Scientist: The target is an MmcQ/YjbR family DNA-binding protein from a Candidatus Bathyarchaeota archaeon: MKTTTKKAKLIKIDPRFERVAADYTGDPSVKRGRMFSSENVLSVNGKIFAMLNKGRFVLKLPKERVDQLVSQRLGLNWGPGPRRLMKEWVAIESTKPSWVELAREAYEFVKEPRS

The starting binder is a nanobody, numbered sequentially along its chain: EVQLVESGGGLVQAGGSLRLSCAASGRTGDAYSYGWFRQAPGKERTFVARIFPYTGFTYYADSVKGRFTISRDNAKNTVYLQMNSLKPEDTAIYYCAATSYRRGRPPLRYWGQGTQVTVSS

Structure prediction before any mutation:
Amino acid sequence: MKTTTKKAKLIKIDPRFERVAADYTGDPSVKRGRMFSSENVLSVNGKIFAMLNKGRFVLKLPKERVDQLVSQRLGLNWGPGPRRLMKEWVAIESTKPSWVELAREAYEFVKEPRS
Amino acid sequence: EVQLVESGGGLVQAGGSLRLSCAASGRTGDAYSYGWFRQAPGKERTFVARIFPYTGFTYYADSVKGRFTISRDNAKNTVYLQMNSLKPEDTAIYYCAATSYRRGRPPLRYWGQGTQVTVSS
């Protein structure tokens, strides 16, 4: 008799990121996947607008919005390394701002560039 | 679904001002992100300005930043675009847009019919 043991891979599920992702499951221009060091990435037309990176909610937003969130101490400038912080990227560590609404801002920003 | 009707377009001299209005009717209770887009002759429709429903955050295309202001009056279900220091390059059909986000469904975007803005030198 052969006994099969199935090991569930430990996956950190963030319910608020799952709620964010749910808004886009029916949008054919949006892809969800893994990229580099981020296990949960949302992209629209091949450009990342939101991700969960090392437990932080990371978004691409206009610089003035990033600055606003940082000044309110709701987030930190984010970049691919500690010496390459990006003007249009922010890591949200607070639970106060709505992740769903911030992701909608990021989605529209990335989908329709300013320039 | 929401219906959008733009008004306020016209002919104006360079350096002048116009105020566009976008009256929303129908299902206006949804949390819409409103925006303005424009289409110049022979070109694609491009983003101008956007305002978000809960935070009121606004942002603008680089070409209009500092000259155009988007605002909304929730009591009138109306979105405005104040256009100052107008240039001939601003000549276009201006469209109001509303984007609806719904759980488990793709975002839907609704468009008005457009209003012509012509800036003469």

How does it sit?

Colleague: Every structure and outcome here is computed, and none is confirmed by experiment. CDR2 lies against target P62, E64 and R65 and the helix running through E101 to F109. CDR3 reaches that helix and the stretch from R19 to D27, while the framework meets target E64, E112 and R114.

Scientist: Binder F57 rests against target P62, E64 and R65. Does binding rise after F57E?

Colleague: No, predicted binding falls sharply, and no reliable pose emerges. Glutamate probably sacrifices the ring's packing while bringing negative charge near target E64.

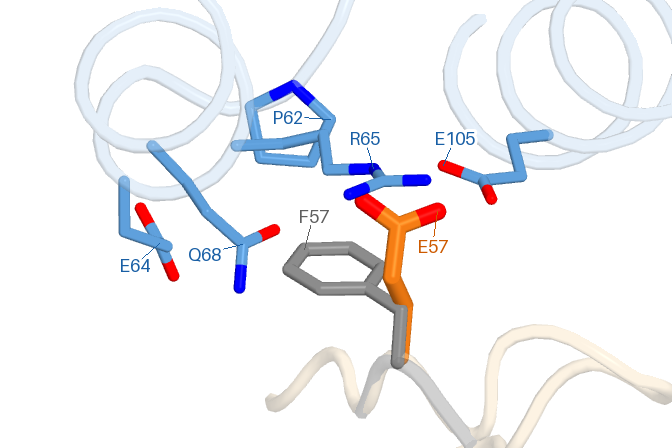
F57E is overlaid on the parent's pose, with the old side chain gray, the new one orange, and target residues including P62, E64 and R65 blue. Only one of the repeated predictions is pictured each time, with dashes for its possible hydrogen bonds; the text goes by what most predictions agree on, which may be fewer bonds.

Scientist: Binder Y59 touches target P62, F109 and R114 and hydrogen bonds to F109's backbone. Binder R102 grazes target D23, and P107 meets target D27 and Y107. Is binding worse or better with Y59F/R102Y/P107E?

Colleague: Far worse in the prediction, with no dependable placement. Losing the tyrosine hydroxyl or the proline's packing could matter, but the mutations aren't separated.

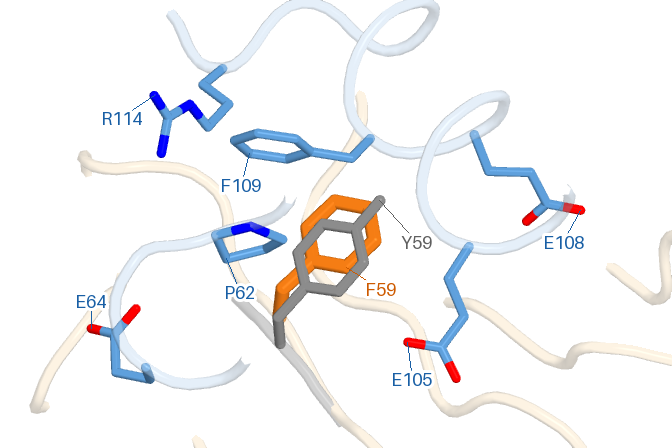
Y59F is shown with target P62, F109 and R114.

Scientist: Binder Y101 lies against target R104, Y107 and E108, hydrogen bonding to the last. Binder R109 forms salt bridges with target E108 and E112. What happens to affinity with Y101Q/R109E?

Colleague: Predicted affinity drops steeply, leaving the pose uncertain. Reversing a charge beside two glutamates is a plausible cause, though Y101Q may contribute.

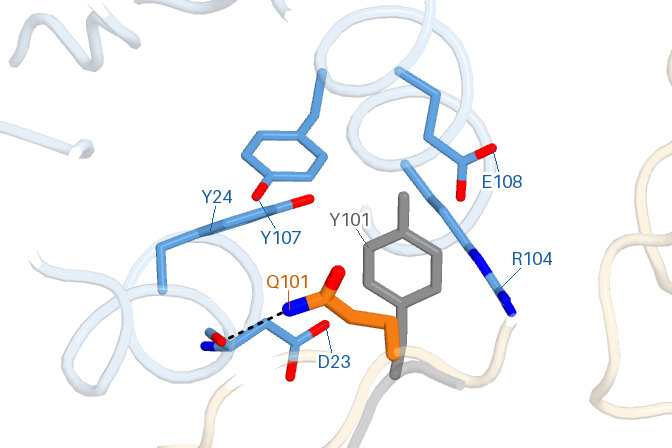
Y101Q is shown with target R104, Y107 and E108.

Scientist: How does Y59K affect recognition, given that tyrosine's packing and its bond to the target's F109 backbone?

Colleague: Modelled recognition suffers badly, and no convincing complex forms. Lysine likely cannot replace a broad ring that holds a hydroxyl in position.

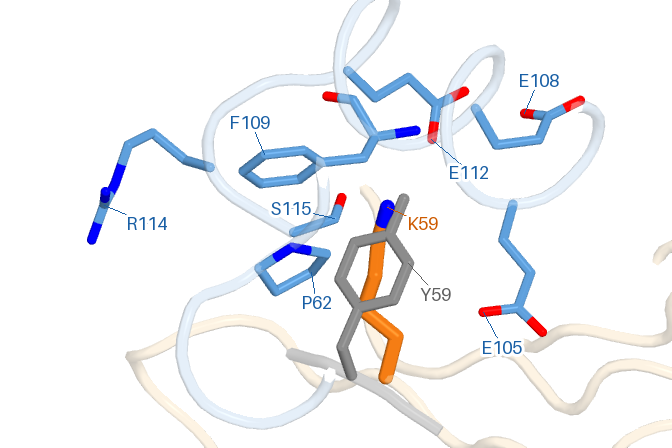
Y59K appears beside target P62, F109 and R114.

Scientist: Binder Y101 contacts target R104, Y107 and E108, R103 lies against target R19, and G104 shares a backbone hydrogen bond with target A22. Does binding rise after Y101G/R103E/G104A?

Colleague: Yes, predicted binding rises, and this becomes the parent. Binder G101 and S100 make backbone hydrogen bonds to target R104, which A104 brushes, while E103 has no stable partner. Binder R102 gains a salt bridge with target E101, and R105 meets target D23. The loop may benefit from rearranging and escaping repulsion by target R19, but no single mutation can take the credit.

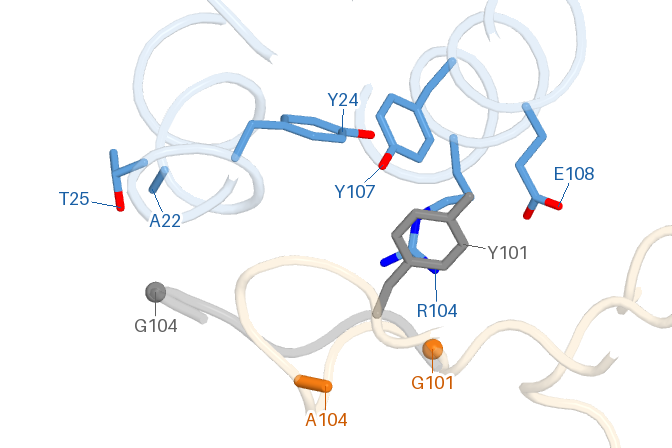
Y101G and G104A are shown with target A22, R104, Y107 and E108.

Scientist: In this parent, binder R50 and R109 both pair with target E108 and E112, while T55 skims target R65 and E105. Is binding worse or better with R50N/T55I/R109G?

Colleague: It is predicted to be much worse, without a trustworthy pose. Removing both arginines probably deprives that acidic patch of its countercharges, though T55I's share is unknown.

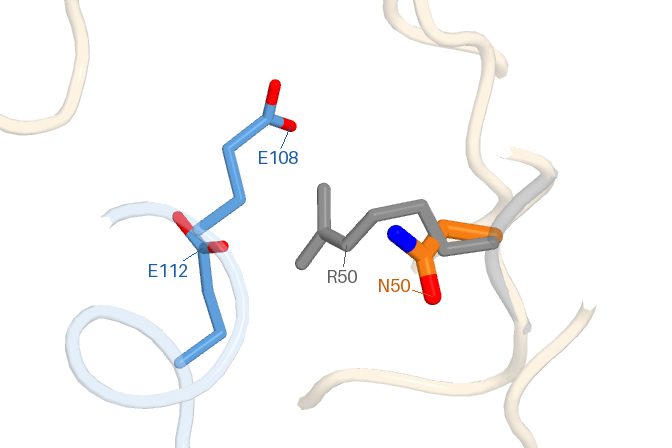
R50N is overlaid on the parent's pose beside target E108 and E112.

Scientist: Binder F52 rests on target E105 and E108, and F57 on target P62, E64 and R65. What happens to affinity with F52R/F57D?

Colleague: Computed affinity falls a long way, and the binder cannot be placed reliably. Exchanging two rings for charged groups likely undermines CDR2's packing.

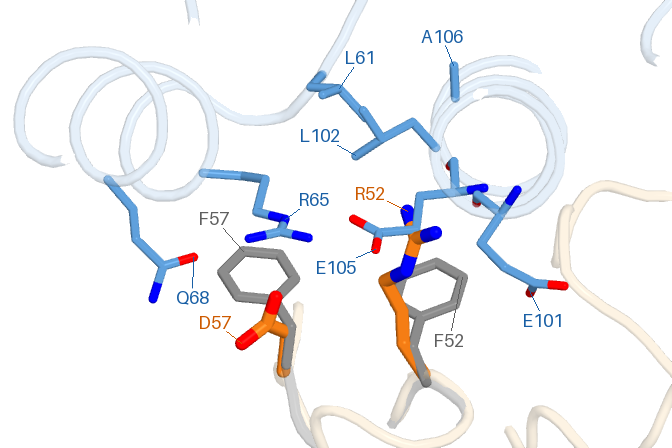
F52R and F57D are overlaid on the parent's pose near target R65, E101 and E105.

Scientist: Binder Y54 touches target E101, Y59 holds target P62 and F109, and S100 has its backbone bond to target R104. Can you explain the effect of Y54N/Y59P/S100T on recognition?

Colleague: Recognition suffers greatly in the prediction, with no clear pose. Two rings disappear, and proline might also distort the binder's strand, but their effects can't be disentangled.

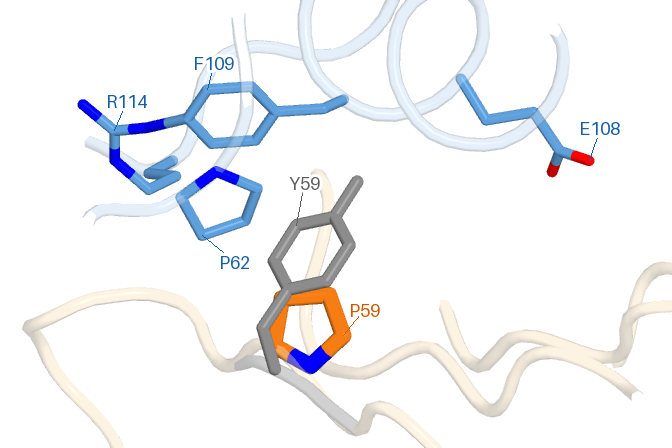
Y59P is overlaid on the parent's pose near target P62 and F109.

Scientist: Binder R105 lies against target D23 and forms a salt bridge with it. Does binding rise after R105H?

Colleague: No, predicted binding falls heavily. Histidine still touches target D23 but loses the salt bridge, probably because it is shorter and mostly neutral. Backbone bonds from binder D62 to target R114 and from binder G101 to target R104 also vanish.

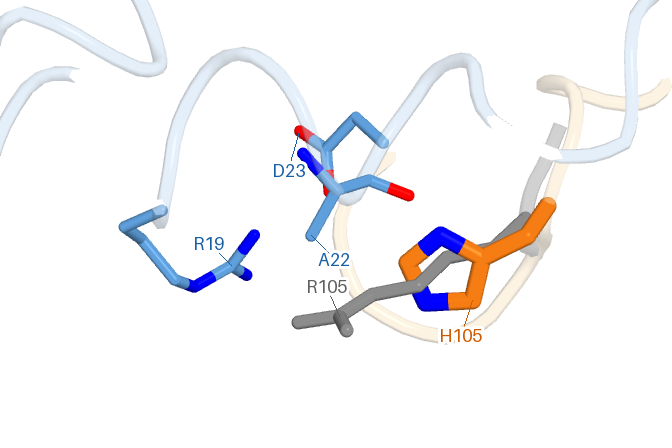
R105H is shown with target R19, A22 and D23.

Scientist: Binder R102 touches target V100 and pairs with E101, R105 pairs with target D23, and L108 has no lasting contact. Is binding worse or better with R102L/R105K/L108T?

Colleague: Far worse, as modelled. Binder L102 moves to target D23 and Y24, K105 only grazes target G26, and T108 stays unengaged. New contacts appear, including binder A31 and P53 with target R104, but binder Y59 and D62 lose their hydrogen bonds. Giving up both salt bridges may let the binder shift.

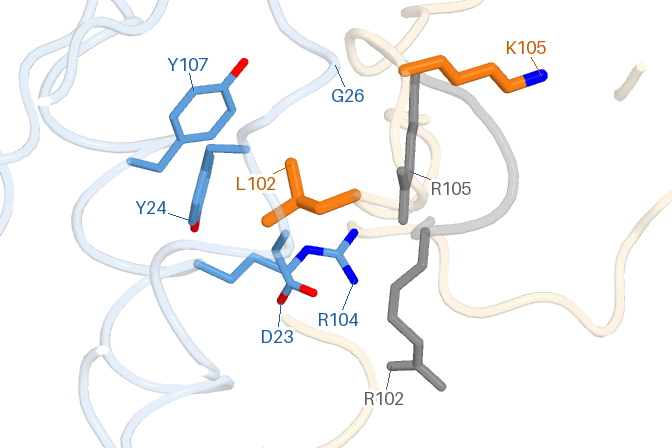
R102L and R105K appear near target D23, Y24 and G26, with the parent overlaid on the new pose.

Scientist: Binder F52 sits against target E105 and E108, and Y54 against target E101. What happens to affinity with F52Y/Y54F?

Colleague: Expected affinity falls substantially. Binder Y52 keeps its packing and adds a hydrogen bond to target E105's backbone, while F54 scarcely reaches target E101. Binder F47 gains a backbone bond with target P113, and D62 loses its bond with target R114. These mixed changes don't readily explain so large a drop.

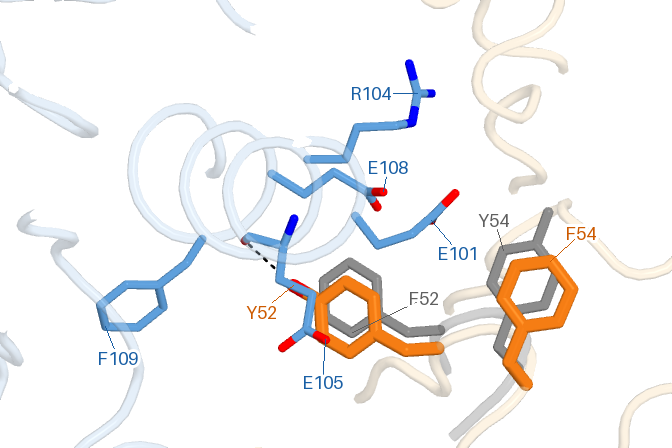
F52Y and Y54F are shown with target E101, E105 and E108.

Scientist: Binder F57 covers target P62, E64 and R65, R102 engages target V100 and E101, and P106 meets target G26 and D27. How does F57Y/R102Y/P106L affect recognition?

Colleague: Predicted recognition suffers severely, and the pose is unresolved. Losing R102's salt bridge or the proline's rigidity could be responsible, as could the added hydroxyl at binder position 57.

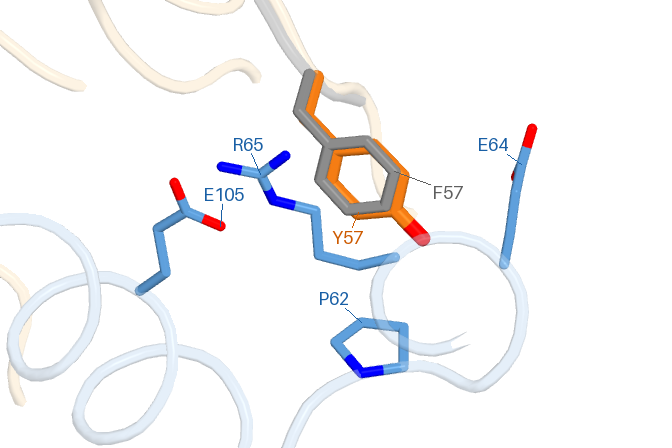
F57Y is overlaid on the parent's pose beside target P62, E64 and R65.

Scientist: Binder P53 makes no consistent contact with the target. Does binding rise after P53I?

Colleague: Yes, it is predicted to rise, and the mutation is carried forward. Isoleucine makes no consistent contact either, but binder Y32 now meets target R104 and E108, and T55 hydrogen bonds to target E105. Binder S100 and P107 lose contacts with target R104. The benefit seems indirect, perhaps because replacing proline lets CDR2 settle differently.

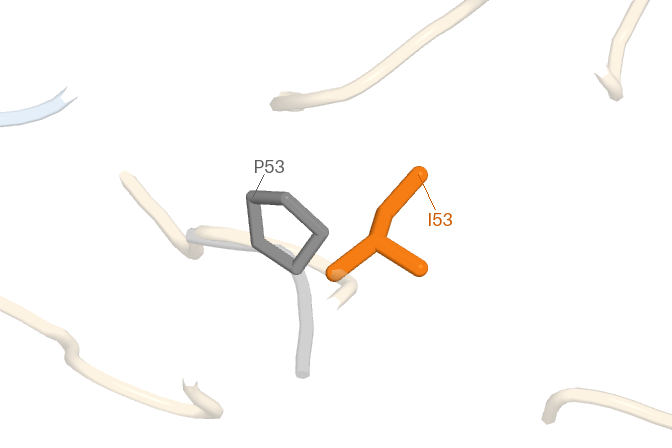
P53I is shown with no target residue close enough to draw.

Scientist: Binder F52 contacts target E105 and E108, and F57 now spans target P62, E64, R65 and E105. Binder T99 touches and hydrogen bonds to target E108. Is binding worse or better with F52Y/F57W/T99N?

Colleague: Much worse, by prediction. Binder Y52 retains only target E105, W57 trades target P62 for Q68, and N99 keeps just the hydrogen bond. Binder F37 and R50 lose packing, and Y59 loses its bond to target F109. The larger rings may push neighbouring residues out of place.

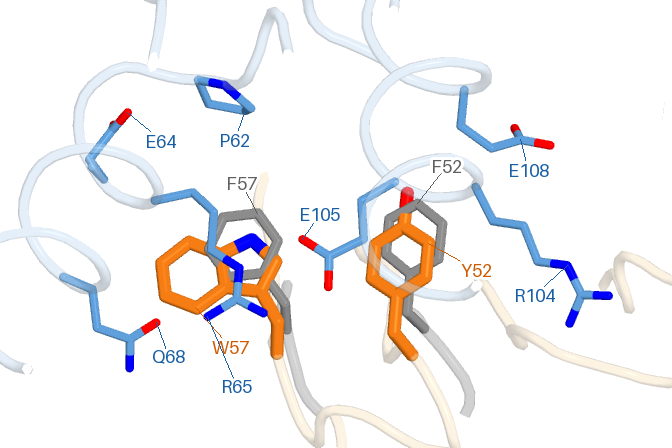
F52Y and F57W are shown with target P62, Q68, E105 and E108.

Scientist: Binder R102 forms a salt bridge with target E101 but also lies near the positive target R104. What happens to affinity with R102L alone?

Colleague: Modelled affinity falls sharply. Leucine merely brushes target D23, and binder F57 loses contact with target E64. In this parent, the salt bridge apparently outweighs the nearby repulsion.

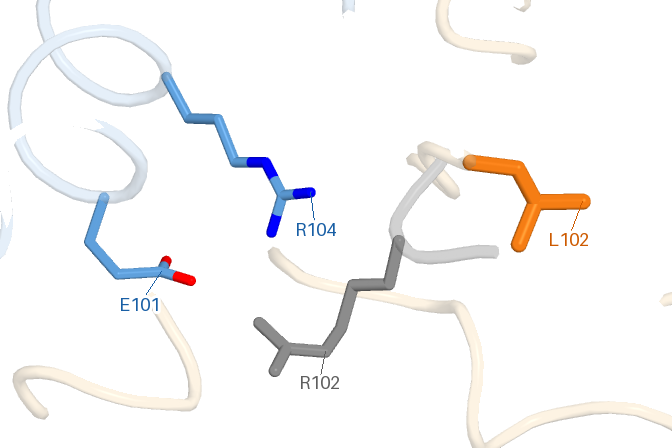
R102L appears with target E101 and R104.

Scientist: Binder T55 touches target E101 and E105 and hydrogen bonds to the latter, while binder A104 has no regular partner. Can you explain the effect of T55S/A104G on recognition?

Colleague: Predicted recognition improves, and both mutations are kept. Binder S55 preserves the hydrogen bond with less packing, the restored G104 makes a backbone bond to target D23, and F57 leaves target E105. Glycine's flexibility may help CDR3 fit, though serine could contribute too.

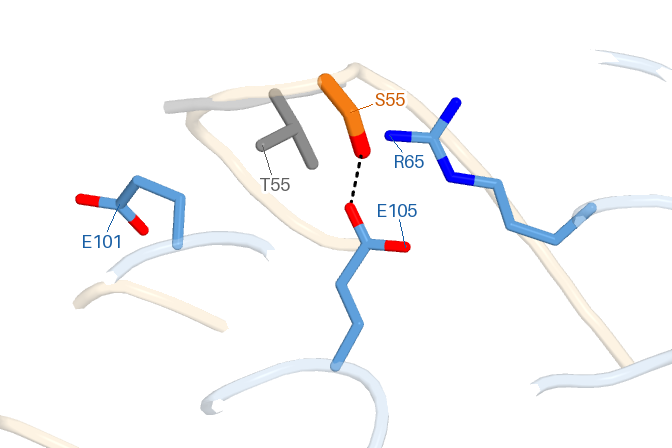
T55S is shown with target R65, E101 and E105.

Scientist: Which design comes out best overall?

Colleague: The one carrying P53I/T55S/Y101G/R103E, with position 104 back to glycine. Its predicted binding is far better than the starting design's, and its interface is modelled with confidence: EVQLVESGGGLVQAGGSLRLSCAASGRTGDAYSYGWFRQAPGKERTFVARIFIYSGFTYYADSVKGRFTISRDNAKNTVYLQMNSLKPEDTAIYYCAATSGREGRPPLRYWGQGTQVTVSS

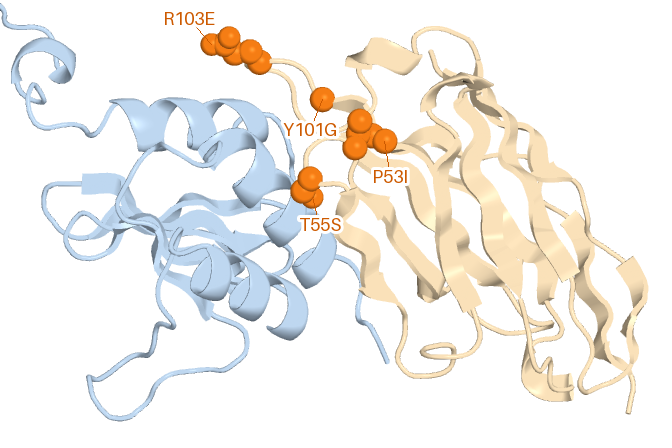
The final complex shows the target in pale blue and the binder in pale orange, with side chains that differ from the start as orange spheres.

Scientist: So what does this target want from a binder?

Colleague: The predictions favor positive charge facing target E108 and E112, supplied by binder R50 and R109, with Y32 and T99 adding hydrogen bonds to E108. They also favor an aromatic CDR2 face of F52, Y54, F57 and Y59. Single mutations support the last two, while the evidence for the other rings and those arginines comes from combined changes. Isoleucine suits binder position 53, and a small hydroxyl side chain at 55 reaches target E105.

In CDR3, the favored combination has glycines at 101 and 104 and glutamate at 103, which ends up paired with target R19. Binder P106 and P107 supply packing. Arginines at binder 102 and 105 look worth keeping, although neither is among the final design's main contacts.

The predictions argue against charged replacements for binder F57 or Y59, stripping away the arginines that face acidic residues, and enlarging F52 and F57 together.